Interviewer: The target is a flavodoxin family protein from Gammaproteobacteria: MVIFSTISGTTRKVAQRVAERIGDSKILDARTAMTLVPNHDIRYVLLFCPTYGDEEAEEDFETLLISYDWSALSGTAFAFCELGIYTGYEDFGHGLVDMVRQTLTHHGLRELVPPLSVDTVPITDWAMVDVWADLVSSRLAETA

The starting design is a 91-residue minibinder: SEENFTPEDKEYAKKMRKLIREIVKLLRRLQKLWLKNPKLIDIWYEYADKYSKVRRKFKRNPRFNEKLLKEMEKVYEEFKKVVEELEKAAQ

Backbone model:
Amino acid sequence: MVIFSTISGTTRKVAQRVAERIGDSKILDARTAMTLVPNHDIRYVLLFCPTYGDEEAEEDFETLLISYDWSALSGTAFAFCELGIYTGYEDFGHGLVDMVRQTLTHHGLRELVPPLSVDTVPITDWAMVDVWADLVSSRLAETA
Amino acid sequence: SEENFTPEDKEYAKKMRKLIREIVKLLRRLQKLWLKNPKLIDIWYEYADKYSKVRRKFKRNPRFNEKLLKEMEKVYEEFKKVVEELEKAAQ
């Protein structure tokens, strides 16, 4: 299951690229994902969210992190990708990684790979996205 | 509340936020390496976890704490050396 923040064209495209590369057809925005009842068929959760300088997570994504019944997915694998400007900037990308990792591991989810902080300005670093997606796919195959 | 923060508390918080920014930069420098060499992932997790434990204590209570400042400085100095060595080995 692949979840991305609502109302972000670049974030949607990155999430779609990763989903296609790992062979997953279940891609949802965060608002839709909030409505899903957690169940045993969910083997993994991949999360995608933009970061914007000093800005917080997109509202629907933050609501998902805070309010979703993550404990019902205890033992489920997860991985997180944040999108922004990280090369040459000190302040912006760290705000989401700690929050996402701490929240999900607190609820018993298992981190599959380290998070990706990928540059999307001036252009999206698709090579980095694809390498990360292949690592995710390899780690999922090891646990199948 | 913020109304009772001393000048010492404010200076401490500035130092901690600077260390946090520097450690985040190190985490991203190491990302470039572990994407090419997944054996380095365990090192990334080691330092991310050390950093997160100290950062959580700081966020819970941002008032001056010399021991916590020294803990974060130690994480930064050790991690910086490790990242620099790994970058040299990758050249």

Where do they meet?

Designer: Two binder helices lie across the site. It includes a largely hydrophobic patch, formed by the target's P114, P115, L116, M128, V131, W132 and L135, a loop region from Y86 to H94, and a helix presenting the polar D98, R101 and Q102. Every structure and binding outcome here comes from prediction, not measurement.

Interviewer: The first trial changes the binder by L35W. Is predicted binding increased, decreased or unchanged?

Designer: Greatly decreased. L35, on the first helix, nestles among the target's L116, M128, V131 and W132. With tryptophan there is no reliable bound arrangement, perhaps because its double ring is too bulky for that space.

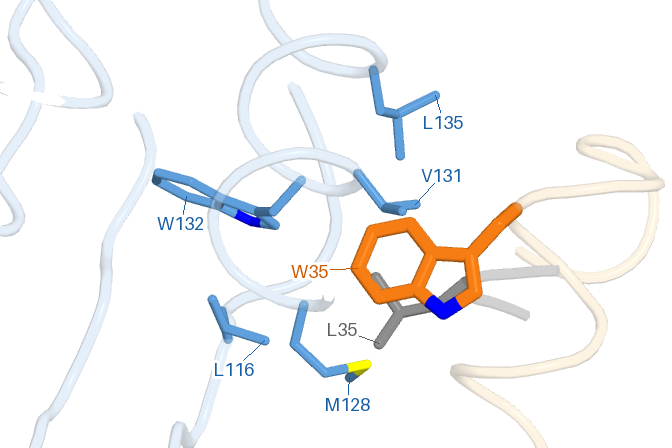
L35W, with the old side chain in gray, the new one in orange, and target residues L116, M128, V131, W132 and L135 in blue. Only one of the repeated predictions is pictured each time, with dashes for its possible hydrogen bonds; the text counts only contacts that most of the models share.

Interviewer: Does W34K compromise recognition of the target?

Designer: Yes, severely, in the prediction. W34 rests against the target's P114, W132 and L135, and the lysine variant cannot be placed with confidence. A flexible, charged chain is probably a poor cover for that nonpolar surface.

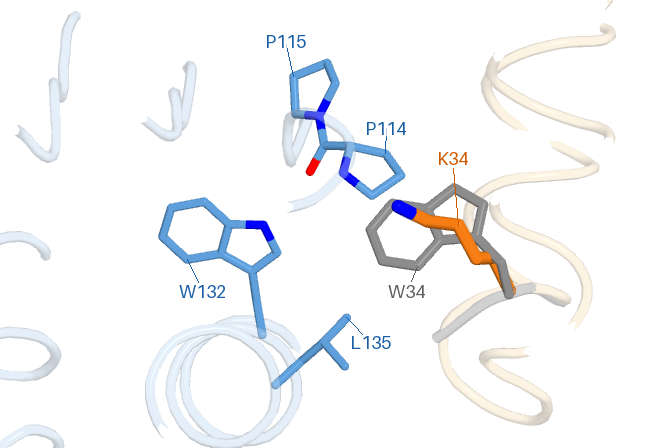
W34K laid onto the earlier pose, beside target P114, P115, W132 and L135.

Interviewer: Would you expect Y45N with R55K to help engagement?

Designer: No, the pair should hinder it badly. On the second helix, Y45 touches the target's R101, E111 and P114 and hydrogen-bonds to the V113 backbone, while R55 forms a salt bridge with target D98. The variant has no dependable pose, and this trial cannot divide the blame.

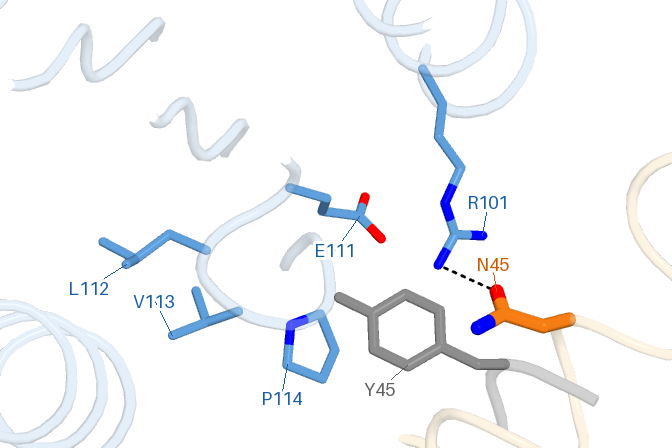
Y45N with target R101, E111, L112, V113 and P114.

Interviewer: After Y45K alone, how well does the binder bind?

Designer: Probably far less well, and its position on the target becomes uncertain. Lysine has neither the ring nor the hydroxyl of tyrosine, and its charge may be unwelcome beside target R101.

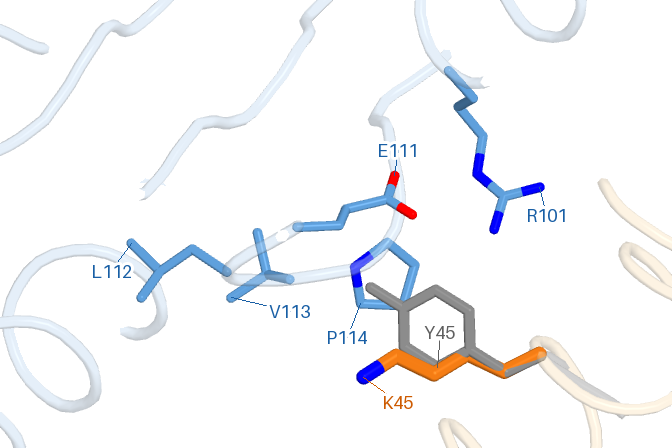
Y45K laid onto the earlier pose, near target R101, E111, V113 and P114.

Interviewer: How would you classify the effect of K32Y with A48V?

Designer: Predicted binding decreases. K32 only grazes target T87, whereas tyrosine leans on target M128; position 48 hardly reaches target R101 either way. Binder Y45 gains a hydrogen bond to target E111, but binder R28 loses its salt bridge to target E82 and its hydrogen bond to the G93 backbone. Neither change can be singled out.

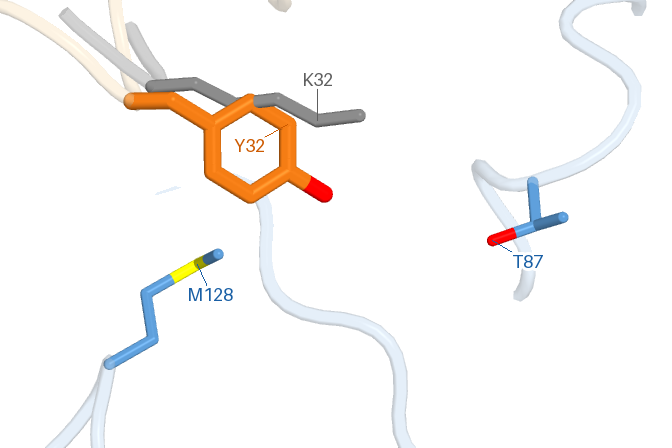
K32Y with target T87 and M128.

Interviewer: Does W44I compromise recognition?

Designer: Yes, modelled recognition suffers greatly. W44 lies against the target's P114 and P115, and no convincing complex emerges with isoleucine. Proline rings stack well on aromatic faces, which a small branched side chain presumably cannot replace.

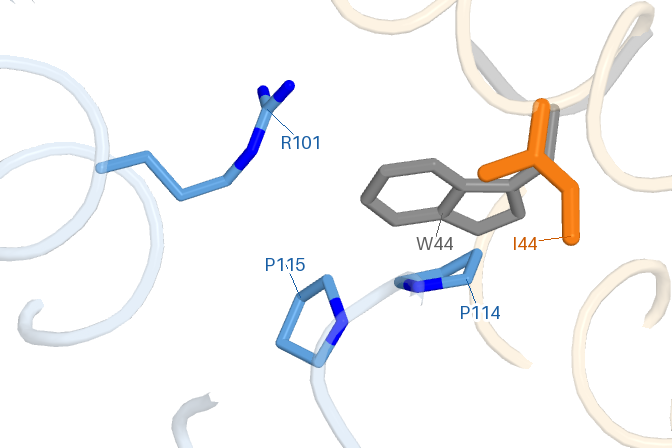
W44I laid onto the earlier pose, beside target R101, P114 and P115.

Interviewer: Should Q31H help the binder engage?

Designer: No, it is expected to hinder engagement sharply. Q31, on the first helix, contacts the target's L116 and S117 and hydrogen-bonds to the S117 backbone. Histidine leaves the pose in doubt; its shorter, stiffer side chain may miss that bond.

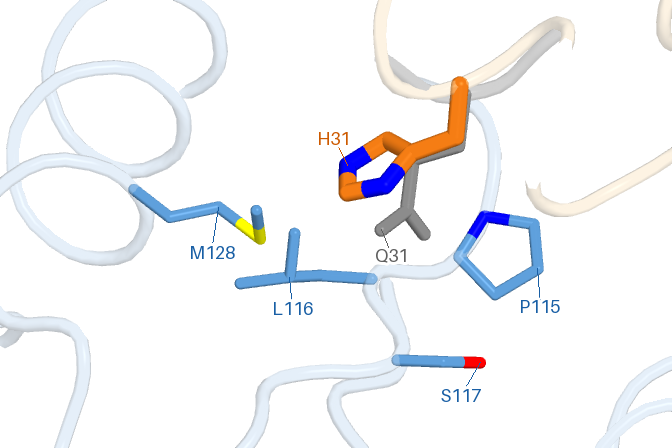
Q31H laid onto the earlier pose, near target P115, L116, S117 and M128.

Interviewer: How well does it bind after W34M?

Designer: Probably much less well. Methionine keeps target P114 but gives up W132 and L135. Elsewhere, binder L35, P38 and Y45 lose some packing, while Q31 and K32 gain hydrogen bonds and I41 reaches target L135. Taken with W34K, this suggests that position 34 needs a broad ring as well as hydrophobicity.

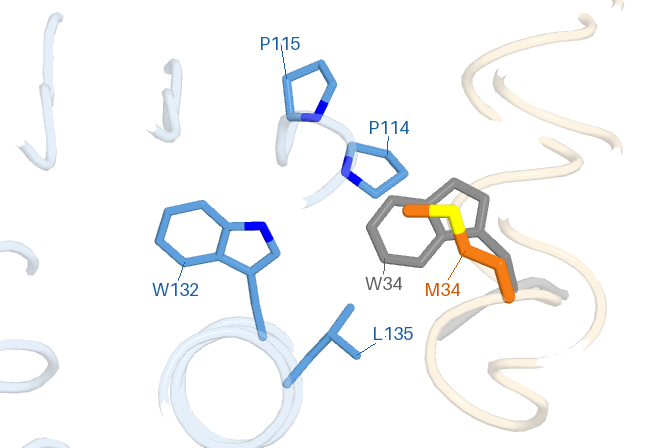
W34M with target P114, P115, W132 and L135.

Interviewer: Does L35Q increase binding, decrease it or leave it unchanged?

Designer: Computed binding decreases steeply, with no trustworthy pose. Glutamine is near leucine in size, so the likely cost is burying a polar amide among the target's L116, M128, V131 and W132.

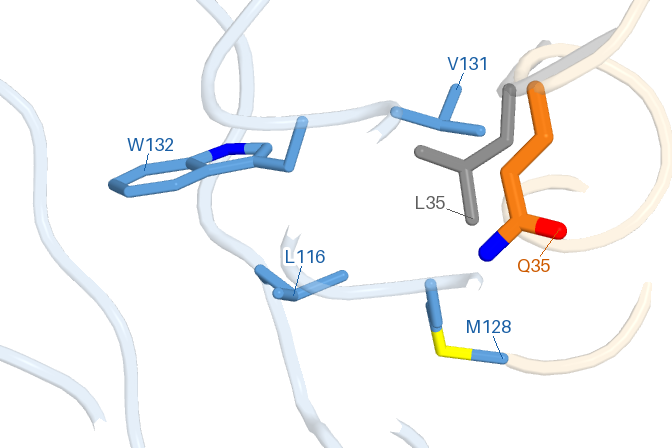
L35Q laid onto the earlier pose, among target L116, M128, V131 and W132.

Interviewer: Is recognition compromised by R55Y?

Designer: Yes, the predicted loss is large. Tyrosine cannot reproduce arginine's salt bridge to target D98, and the variant finds no clear placement, so that charge pair seems important. The working design is still the starting sequence.

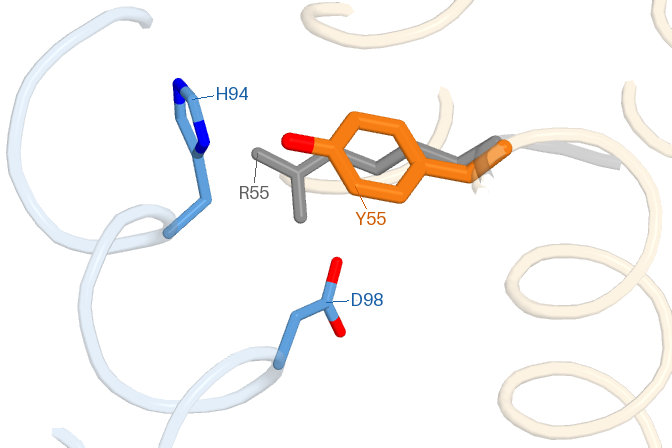
R55Y laid onto the earlier pose, near target H94 and D98.

Interviewer: Would you expect R28W to help engagement?

Designer: Yes, it should help, and it joins the working design. R28, on the first helix, pairs with the target's E82, touches Y86 and G93, and hydrogen-bonds to the G93 backbone. Tryptophan keeps only the packing against Y86. An aromatic partner may suit that tyrosine, but these contacts alone do not explain the gain.

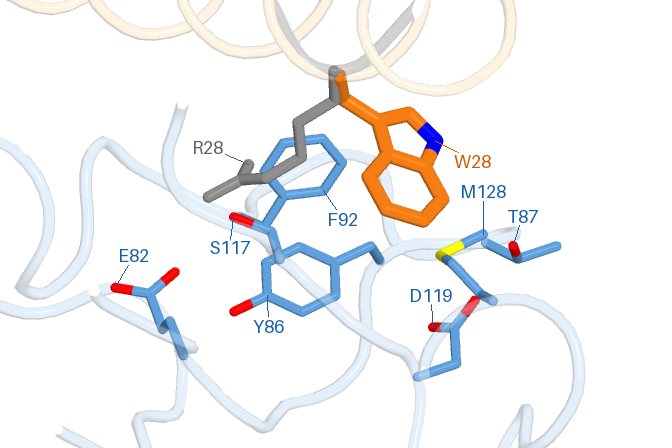
R28W with target E82, Y86, T87, F92, S117, D119 and M128.

Interviewer: After V24D, how well does it bind?

Designer: Probably better than before, so this change is kept too. V24 sits against the target's F92, G93 and H94. Aspartate stays against H94 and adds hydrogen bonds involving both residues' backbones, while binder S52 gains one to target Q102. A polar group may satisfy the loop's exposed backbone as valine cannot.

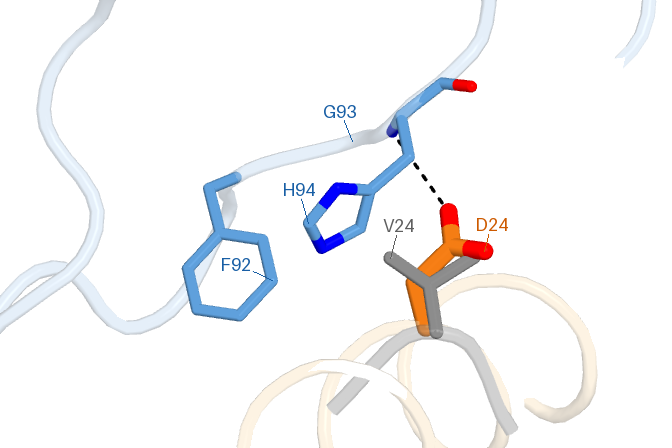
V24D with target F92, G93 and H94.

Interviewer: How would you classify K59Y?

Designer: Predicted binding is about unchanged, and lysine stays. Its salt bridge from the second helix to target E55 gives way to glancing contact with E55 and G93. That bridge may contribute little.

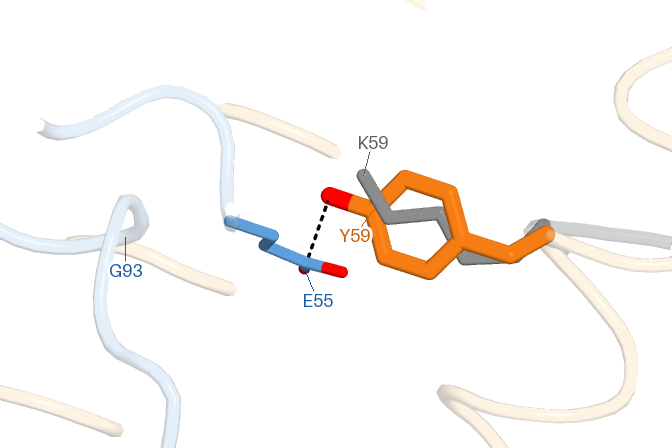
K59Y with target E55 and G93.

Interviewer: Do S52K and R56H together compromise recognition?

Designer: Yes, predicted recognition weakens. S52 hydrogen-bonds to the target's D98 and Q102, and binder R56 both bonds to and lies against Q102. Lysine merely brushes Q102, and histidine makes no lasting contact. These losses plausibly outweigh a new bond from binder Y45 to target E111, though each change's share is unknown.

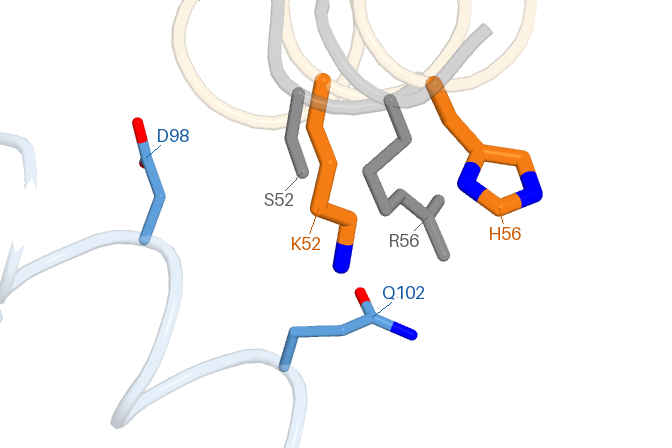
S52K and R56H with target D98 and Q102.

Interviewer: Would W28R help the binder engage?

Designer: No, it should hinder engagement, so tryptophan stays. In the current working design, W28 contacts the target's Y86, F92, S117 and M128, while arginine reaches only Y86. Binder K25 also loses its hold on target F92 and the E90 backbone. This suggests that broad packing is tryptophan's advantage.

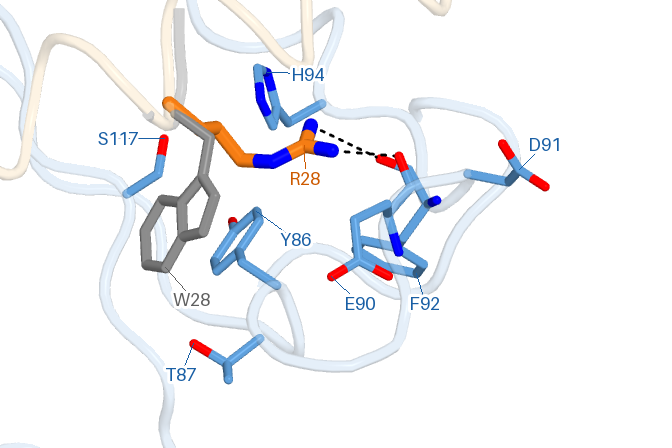
W28R with target Y86, T87, E90, D91, F92, H94 and S117.

Interviewer: How well does it bind after L35P?

Designer: Probably far less well. Proline retains the target's M128 and V131 but loses L116 and W132, and other contacts shift along both binder helices. It likely underfills the space and may distort the first helix.

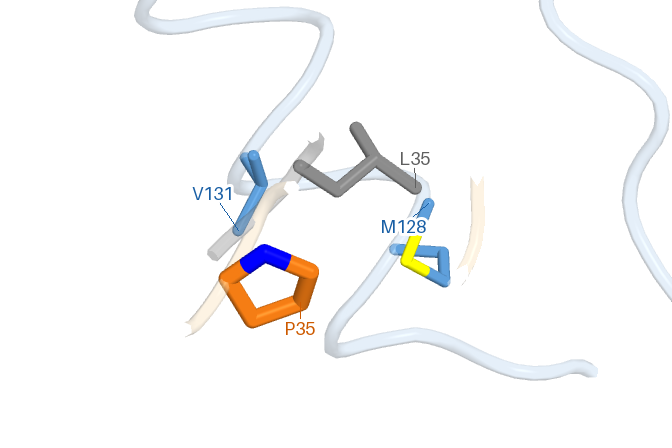
L35P with target M128 and V131, the old binder laid onto the new pose.

Interviewer: With S52P, is binding increased, decreased or unchanged?

Designer: Greatly decreased, by prediction. Serine's hydrogen bonds to the target's D98 and Q102 give way to simple packing against D98, and new contacts from binder D24, Y45 and R55 do not compensate. Proline lacks the backbone hydrogen that helices rely on, so strain in the second helix is plausible.

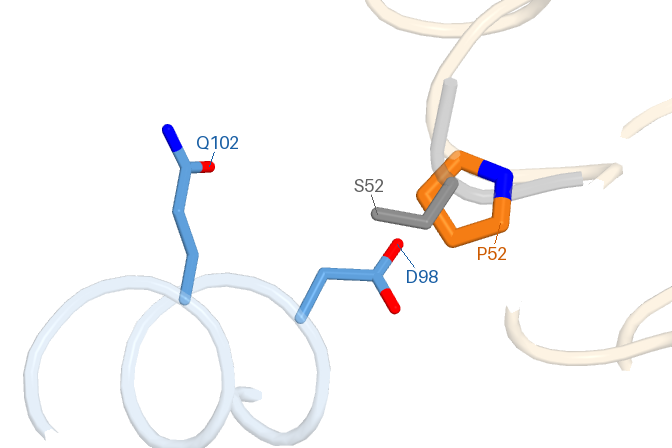
S52P with target D98 and Q102.

Interviewer: Does P38I compromise recognition?

Designer: No, modelled recognition is essentially unaffected, and the change is not kept. P38, early in the second helix, rests on target L135, which isoleucine only skims. Binder R21 also loses its salt bridge to target D91. Neither contact appears decisive.

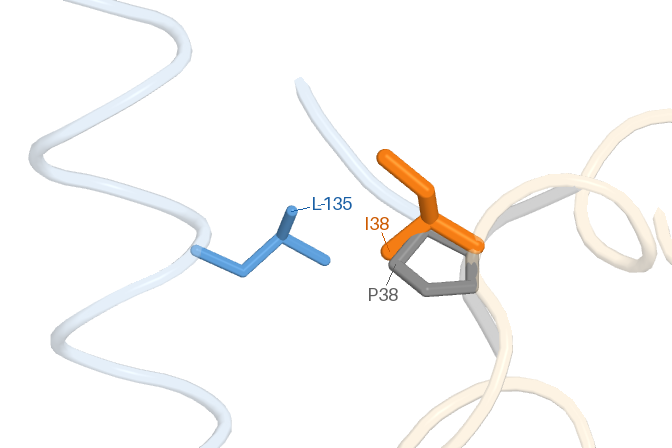
P38I with target L135.

Interviewer: Would you expect I41F with S52N to help engagement?

Designer: Yes, the pair should help, and both are carried forward. I41 touches only target P114, whereas phenylalanine spreads over V113, P114, L135 and R139. Asparagine sits against target D98 without serine's hydrogen bonds. Binder R21, L27 and W34 gain packing, while K25 lets go of target E90 and P38 of target L135. The ring's wider coverage is a plausible cause, but neither change is tested alone.

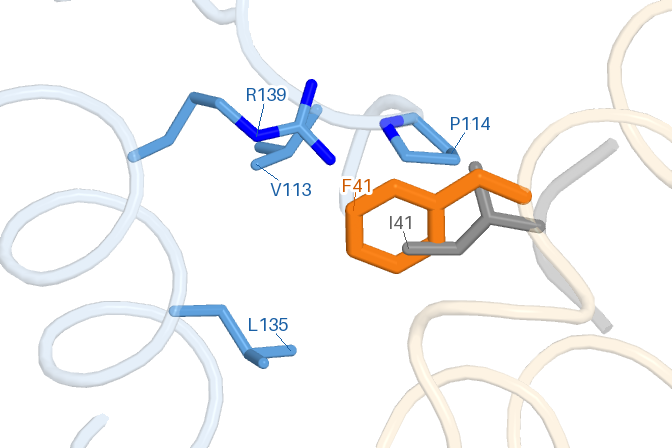
I41F with target V113, P114, L135 and R139.

Interviewer: Which design is best overall?

Designer: The one carrying V24D, R28W, I41F and S52N. Its predicted binding is far better than the starting design's, and its interface is modelled with confidence.

Its sequence is: SEENFTPEDKEYAKKMRKLIREIDKLLWRLQKLWLKNPKLFDIWYEYADKYNKVRRKFKRNPRFNEKLLKEMEKVYEEFKKVVEELEKAAQ

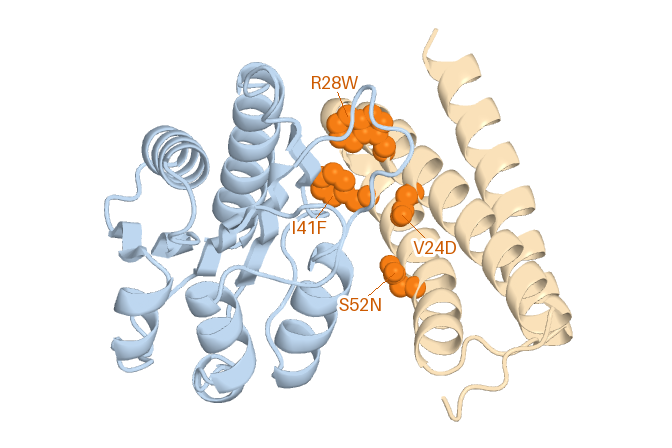
The whole final complex, with the target in pale blue, the binder in pale orange, and the side chains changed by V24D, R28W, I41F and S52N as orange spheres.

Interviewer: What does this target want from a binder?

Designer: The predictions favor a closely fitted hydrophobic center. That means tryptophan at binder position 34 against target P114, W132 and L135, leucine at 35 among target L116, M128, V131 and W132, and tryptophan at 44 over the target's two prolines. Around these, they favor binder Q31 and Y45, which combine packing with hydrogen bonds to the target's backbone, and binder R55 opposite target D98.

Toward the target's Y86 to H94 loop, they favor a broad aromatic at 28 and a hydrogen-bonding aspartate at 24. Phenylalanine at 41 and asparagine at 52 are supported only as a pair, and positions 38 and 59 each tolerate the one replacement tried.

They argue against smaller or charged substitutes for the aromatics at 34, 44 and 45, a bulky or polar residue at 35, and proline at 35 or 52. They also disfavor histidine at 31, removing the charge at 55, and giving up the polar contacts at 52 and 56 together.